Researcher: The target is a repressor protein, or possibly one domain of it, from an unclassified Caudoviricetes phage. Its site consists of several helices and their adjoining loops, faced by an antibody Fv.

The target sequence is: MGFKERFTQLRKELGLTQEQLAEKLGMGYTRTAISAWEVGRNEPSNSDTVKIAEFFGVSTDYLLGKTDIRNIEDEFKTIYSKEIEGLTEEEIKEALEFYKVIKNRRKKEK

The starting antibody is: VH: QVQLTESGPGLVAPSQSLSITCTVSGFPYTYPAVHWVRQPPGKGLEWLVVIWNARRGEYNSALKSRLSISKDNSKSQVFLKMNSLQTDDTAMYYCARQGDTAYWGQGTTLTVSS VL: DIELTQSPATLSVTPGDSVSLSCRASQSVSSYLHWYQQKSHESPRLLIKYASTLESGIPSRFSGSGSGTDFTLSINSVETEDFGMYFCQQDRGNNYTFGGGTKLEIK

Co-folded model of the target and the binder:
Amino acid sequence: MGFKERFTQLRKELGLTQEQLAEKLGMGYTRTAISAWEVGRNEPSNSDTVKIAEFFGVSTDYLLGKTDIRNIEDEFKTIYSKEIEGLTEEEIKEALEFYKVIKNRRKKEK
Amino acid sequence: QVQLTESGPGLVAPSQSLSITCTVSGFPYTYPAVHWVRQPPGKGLEWLVVIWNARRGEYNSALKSRLSISKDNSKSQVFLKMNSLQTDDTAMYYCARQGDTAYWGQGTTLTVSS
Amino acid sequence: DIELTQSPATLSVTPGDSVSLSCRASQSVSSYLHWYQQKSHESPRLLIKYASTLESGIPSRFSGSGSGTDFTLSINSVETEDFGMYFCQQDRGNNYTFGGGTKLEIK
């Protein structure tokens, strides 16, 4: 699935109209721009992609179809919630960075 | 099936802080936007805040200086804090999920009294 | 803030009557107005979204109409289970707001 399918799915999951989403994304976004992205007439810029990913709480790689993982930090913390109890913030950050490396190696081998 | 459950302290003295938690179950891994809404006894509903997927909070402007919202996706929890409580903050506090279908918790009662 | 004014405050009816509840916004909310039912000691229940779209599982005797500033919830042939409070809510403005409610009670 590419950008347009994932973008449309994320908007609908929140129950937002295209107009409401444009307003939540902020200045410079219009319903017309949202519509063009969803039908595939236009592609978002790199800066648009970052803002969109930030609003939905997903990675840019997810949004662009390069991974099926929406947010790797949330995935890590959900899977290993018991194992990270009692760790310091620094220890959790180190474990997360290791997790990211392993998951990124698997994606490149495809 | 989606369920939302509020938990809080029940009774708090004036000038203290409220901390209440919304626990969301029945979702696979992503959290939709979550709202907090309160209802004083025998009165109408007042929207307080929403937290979006990216942990961005948008607050009722009249209450913004006293409210903060956060979440921990790994625990499926949303946290509401309200400072400087007064007796007119006594209400039922609900969390509600925004999406194609509206889901509301059962609410938790807060009483602010000496 | 967009203020929502509901009328009447109380509506006393006999089961089988048809009724209309009014919600008026202080400024346009387009179609971003929703209707909730709340029975005693229960959480609000969504009935109508976006002025006129019936929520799944809600009986077809409920309907909504209006746009802009004037909105109506209609109940065709009220049943005993329909008695309770009804609230409108808007999500057009930065602050979401609710109306003060209409109590539907048995005559």

Modeller: Every structure and binding outcome here comes from computation, not experiment. Numbering runs sequentially along each chain rather than by an antibody scheme. At the start, the heavy chain reaches target residues including L14, K24, F55, R70 and D74, while the light chain meets the polar stretch from target T17 to E23.

Researcher: What does heavy T30Y, in CDR-H1, do?

Modeller: The modelled interface improves. Threonine has no stable contact, whereas tyrosine rests against target R70, although heavy A54 loses contact with target F55. The ring probably helps by reaching the arginine and offering it a broad surface. This design becomes the parent sequence, on which further edits are made.

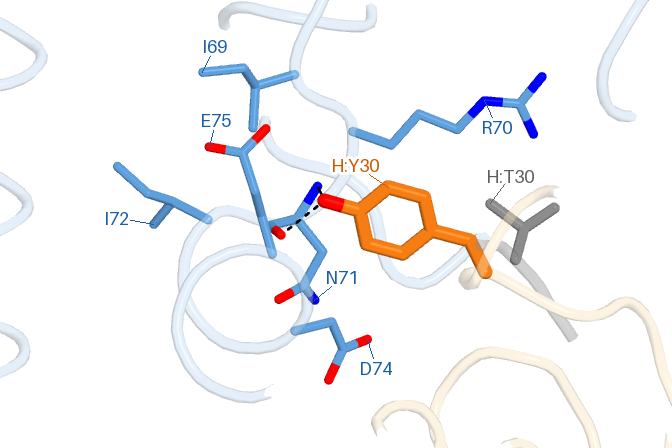
Heavy T30Y near target R70 and D74, with the old side chain gray, the new one orange and target residues blue. Here and below, any dashes link polar atoms that lie close in one sampled model; the discussion ignores those that don't recur across predictions.

Researcher: And light Y32D, in CDR-L1?

Modeller: Predicted binding is much weaker. The tyrosine hydrogen-bonds to target T17 and E19 and lies against both and Q20. With aspartate, the antibody cannot be placed reliably. Losing the ring and putting a negative charge near target E19 may both contribute.

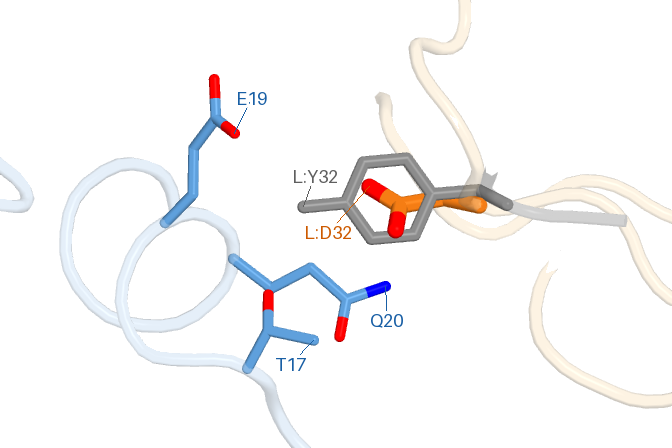
Light Y32D with target T17, E19 and Q20.

Researcher: What about heavy Q98S, in CDR-H3?

Modeller: The modelled interface deteriorates sharply. Both glutamine and serine hydrogen-bond to the backbone of target L14. Light Y50 loses a hydrogen bond to target Q20, but the contacts do not explain so large a drop.

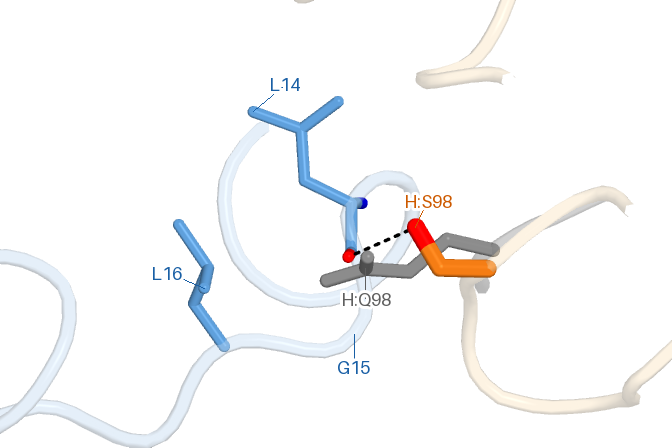
Heavy Q98S beside target L14, G15 and L16.

Researcher: Suppose heavy Q98S comes with heavy N53S, in CDR-H2.

Modeller: Predicted binding is stronger, and both edits enter the parent sequence. Heavy S53 keeps asparagine's contact with target F56 and adds a hydrogen bond to the target F55 backbone, while heavy S98 now only grazes target L14 and G15. Heavy A33 and light D91 gain contacts with target L14 and Q20 respectively. The heavy R55 salt bridge to target D74 goes, as does that light Y50 bond. Since Q98S alone fares poorly, N53S makes the difference in this pairing, perhaps because a short hydroxyl fits close to the backbone.

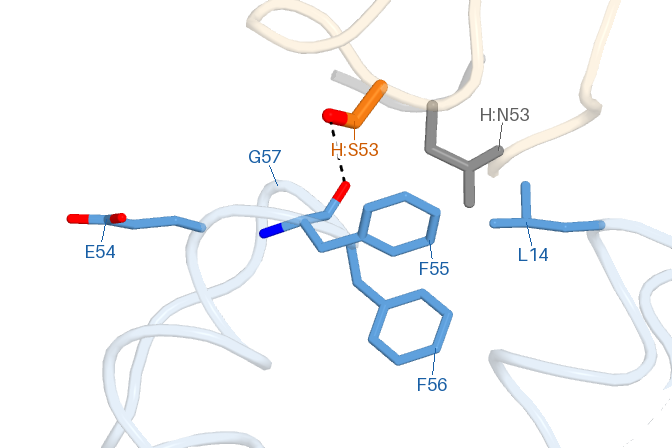
Heavy N53S beside target F55 and F56.

Researcher: How do heavy R56Y in CDR-H2 and heavy T101G in CDR-H3 fare?

Modeller: Predicted binding is about the same, so neither is kept. Arginine touches target F55 and hydrogen-bonds to the target K24 backbone; tyrosine instead lies against target E54 and F55. Heavy position 101 has no lasting contact either way, and heavy E58 stops packing against target K24.

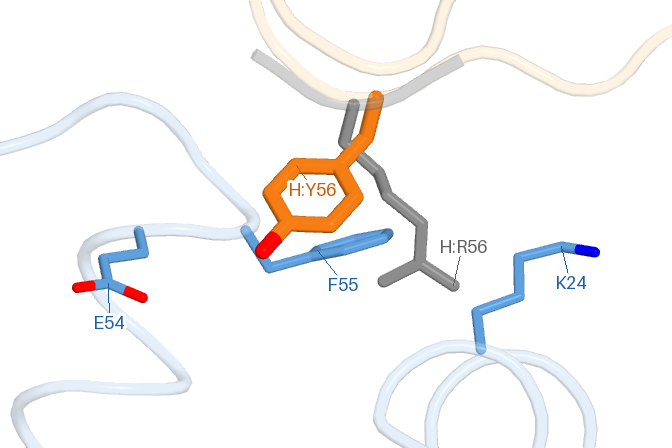
Heavy R56Y with target K24, E54 and F55.

Researcher: And heavy R56Y alone?

Modeller: Again the modelled interface holds level, and the parent sequence stays. The same exchange occurs, suggesting that the ring's packing roughly pays for the lost hydrogen bond.

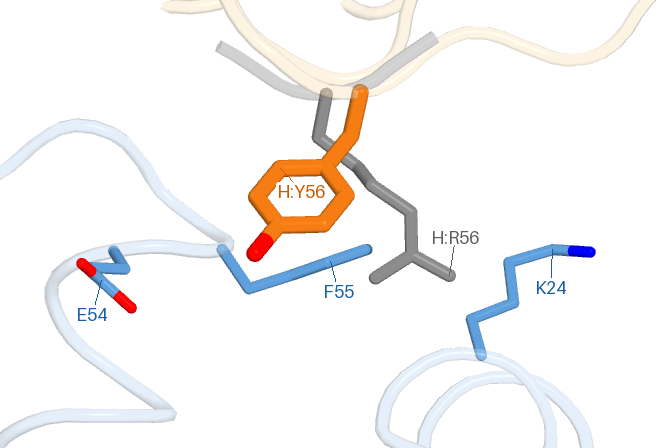
Heavy R56Y as a single edit, near target K24, E54 and F55.

Researcher: What about heavy Y30F and R56K, with light R92K in CDR-L3?

Modeller: The modelled interface deteriorates. Heavy Y30 rests on target D74 in the current parent sequence, but phenylalanine only brushes target E13 and R70. Heavy K56 loses arginine's contacts. Light R92 forms salt bridges with target E19 and E23, while lysine, lacking the broad, forked tip, keeps only E19. No single edit can be blamed.

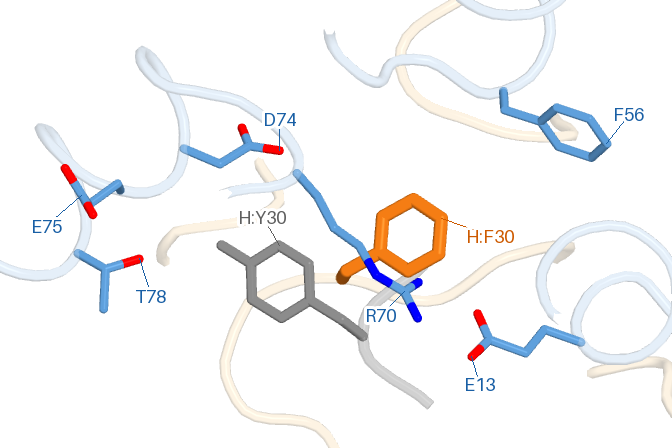
Heavy Y30F near target E13, R70 and D74.

Researcher: What happens with heavy Y31R, in CDR-H1?

Modeller: Predicted binding hardly changes, and the edit is not retained. Tyrosine lies against target R70 and D74 and hydrogen-bonds to the latter. Arginine replaces this with a salt bridge to D74, apparently an even trade.

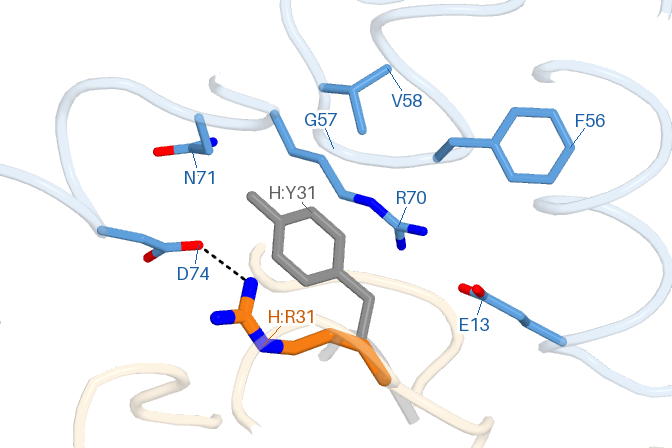
Heavy Y31R near target R70 and D74.

Researcher: And two leucines, heavy Y30L and light Y32L?

Modeller: This design has far weaker predicted binding. The antibody sits differently: heavy L30 has no stable partner, and light L32 touches target T8 instead of T17, E19 and Q20. Leucine cannot supply tyrosine's hydrogen bonds, which may explain the move, though the two edits are not separated.

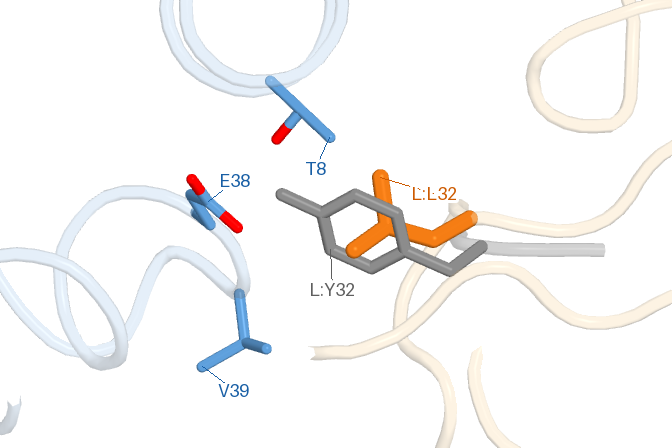
Light Y32L near target T8, E38 and V39, with the parent overlaid on this design's pose.

Researcher: What about heavy R97H and S98D, both in CDR-H3?

Modeller: The modelled interface deteriorates greatly, with no trustworthy placement. In the parent sequence, heavy R97 hydrogen-bonds to the target E13 backbone and heavy S98 skims target L14 and G15. Histidine may be too short for that bond, and aspartate may be unwelcome near backbone carbonyls.

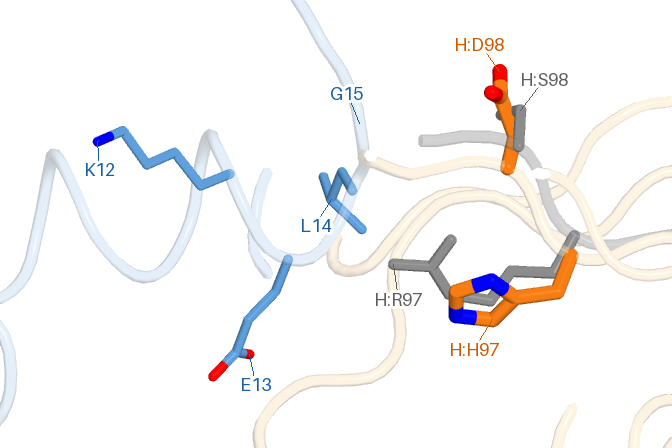
Heavy R97H and S98D overlaid on the parent pose, near target E13, L14 and G15.

Researcher: How about heavy Y29W in CDR-H1, together with heavy Y31R and R56K?

Modeller: Predicted binding is weaker. Heavy W29 loses tyrosine's contact with target E13. Heavy R31 merely grazes target L14 and T78, without the salt bridge it makes as a lone edit. Heavy K56 keeps target F55 but drops the K24 backbone bond. These losses plausibly add up.

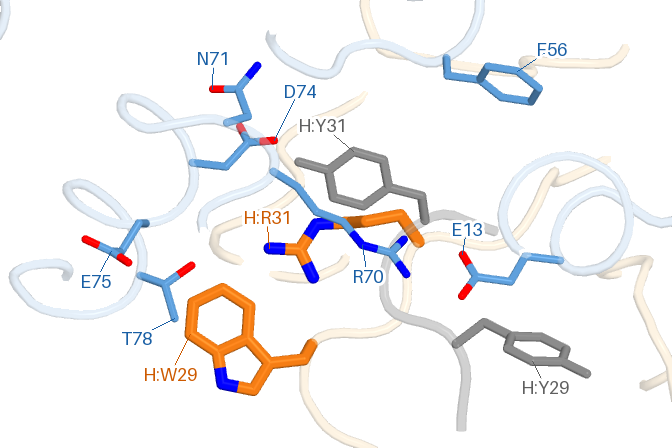
Heavy Y31R and Y29W near target E13, R70 and D74.

Researcher: And heavy Y30I and Y31I with light Y32G?

Modeller: Much weaker binding is predicted, and the antibody's position is uncertain. The edits remove rings that meet target R70 and D74 on the heavy side and T17, E19 and Q20 on the light side. Neither isoleucine nor glycine offers a flat face or hydroxyl, so both patches probably suffer.

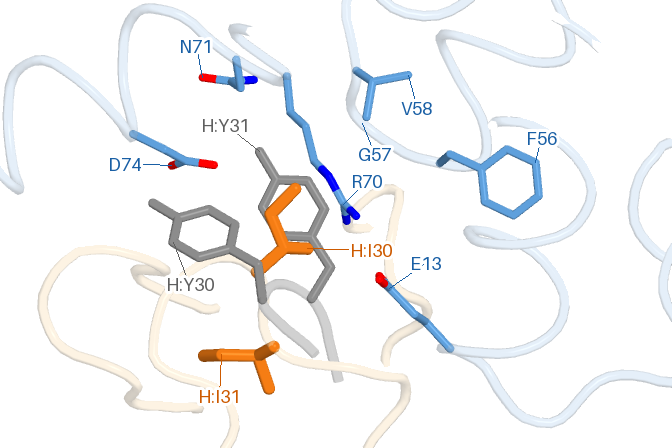
Heavy Y30I and Y31I overlaid on the parent pose, near target R70 and D74.

Researcher: What do heavy A33G in CDR-H1 and heavy E58L in CDR-H2 do?

Modeller: They make the modelled interface deteriorate badly, leaving no dependable pose. Glycine removes the methyl group that meets target L14, and leucine cannot form glutamate's salt bridge with target K24. Either loss could matter.

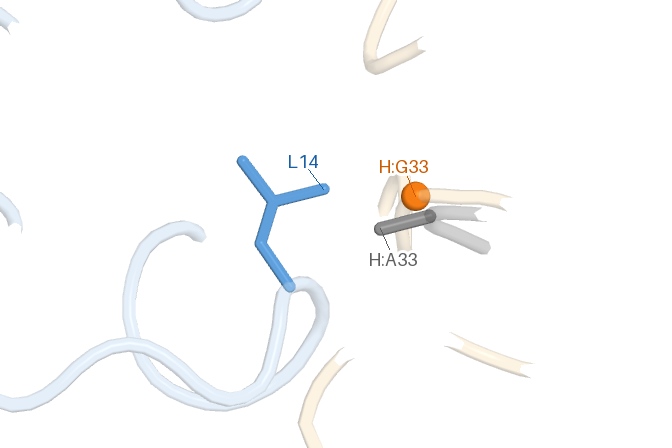
Heavy A33G overlaid on the parent pose, beside target L14.

Researcher: What about heavy Y30T, R56Y and E58D?

Modeller: The modelled interface improves, making this the parent sequence. Heavy position 30, back to threonine, touches target E13 instead of D74. Heavy Y56 again trades the target K24 backbone bond for packing across E54 and F55. The shorter heavy D58 keeps the K24 salt bridge without glutamate's packing. New backbone hydrogen bonds run from heavy Y31 to target E13 and from light G93 to target K24. R56Y alone is neutral and tyrosine at heavy 30 helps in the starting design, so the gain may depend on the combination.

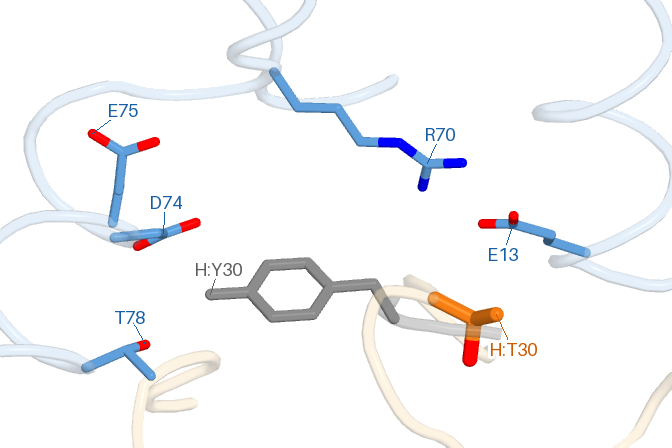
Heavy Y30T near target E13, R70 and D74.

Researcher: And light R92H?

Modeller: Predicted binding stays much the same, and the parent sequence keeps arginine. Histidine loses the salt bridges to target E19 and E23 and gains no stable contact. Those bridges may contribute little overall, as often happens when water competes for surface charges.

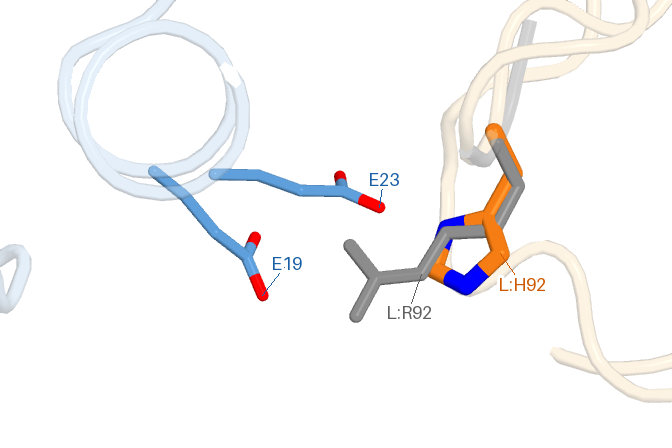
Light R92H with target E19 and E23.

Researcher: How do heavy P32L in CDR-H1, heavy Y56V and light D91F in CDR-L3 fare?

Modeller: The modelled interface deteriorates markedly. Heavy L32, like proline, makes only glancing contact, and heavy V56 loses target E54 and F55. Light F91 keeps its backbone bond to target Q20 but cannot make aspartate's side-chain bond. The pose shifts: heavy T30 and Y31 release target E13, and heavy S53 bonds to the backbone of target F56 instead of F55. New contacts, including heavy T30 with target D74, apparently do not compensate.

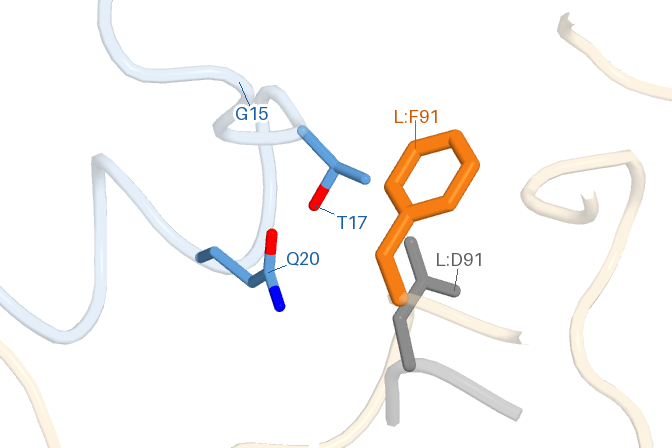
Light D91F near target G15, T17 and Q20.

Researcher: What about heavy S53G with light Y32W and, in CDR-L3, light Y96R?

Modeller: Predicted binding is far weaker, and no reliable pose emerges. Glycine removes the hydroxyl that bonds to the target F55 backbone. Tryptophan is bulkier than tyrosine and lacks its hydroxyl for target T17 and E19. Light Y96 just brushes target K24, so arginine there might repel it. Any of these could be responsible.

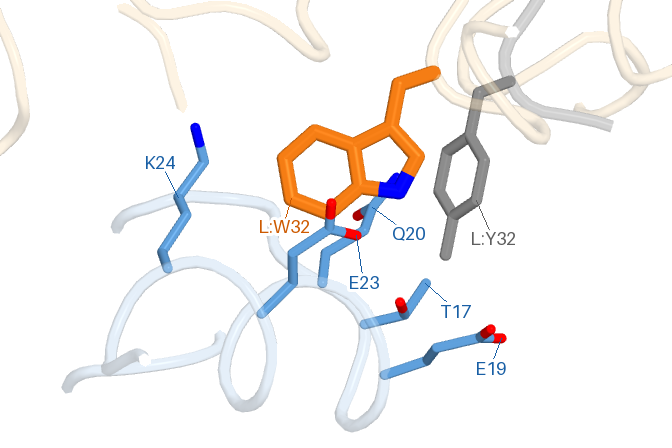
Light Y32W overlaid on the parent pose, near target T17, E19 and Q20.

Researcher: Which design is best overall?

Modeller: The one carrying heavy N53S, R56Y, E58D and Q98S, with heavy T30 restored and the light chain unchanged. Its interface is confidently modelled, and predicted binding is much stronger than at the start.

Its sequence is: VH: QVQLTESGPGLVAPSQSLSITCTVSGFPYTYPAVHWVRQPPGKGLEWLVVIWSARYGDYNSALKSRLSISKDNSKSQVFLKMNSLQTDDTAMYYCARSGDTAYWGQGTTLTVSS VL: DIELTQSPATLSVTPGDSVSLSCRASQSVSSYLHWYQQKSHESPRLLIKYASTLESGIPSRFSGSGSGTDFTLSINSVETEDFGMYFCQQDRGNNYTFGGGTKLEIK

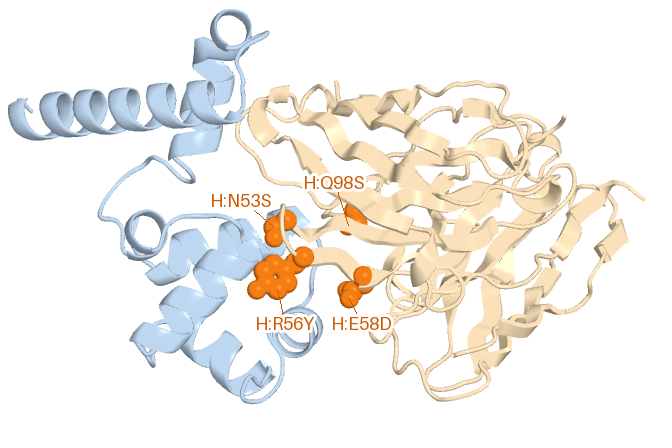
The whole final complex, with the target pale blue, the antibody pale orange and side chains that differ from the start as orange spheres.

Researcher: So what does this target want from a binder?

Modeller: The predictions favor tyrosine at light 32, providing a ring and hydrogen bonds at target T17, E19 and Q20. Every design replacing it fares much worse, although only aspartate appears as a lone edit. They also favor serine at heavy 53 against the target F55 backbone, and an acidic side chain at heavy 58 facing target K24. In the best model, heavy A33, W52 and Y56 cover the hydrophobic patch of target L14, L16 and F55, heavy Y31 reaches target R70 and D74, and light D91 bonds to target Q20.

There is some latitude: arginine or tyrosine serves at heavy 31 and 56, and histidine at light 92. The predictions disfavor heavy Q98S without N53S, the heavy R97H and S98D pair, and combinations that strip away aromatic packing or polar partners at several positions together.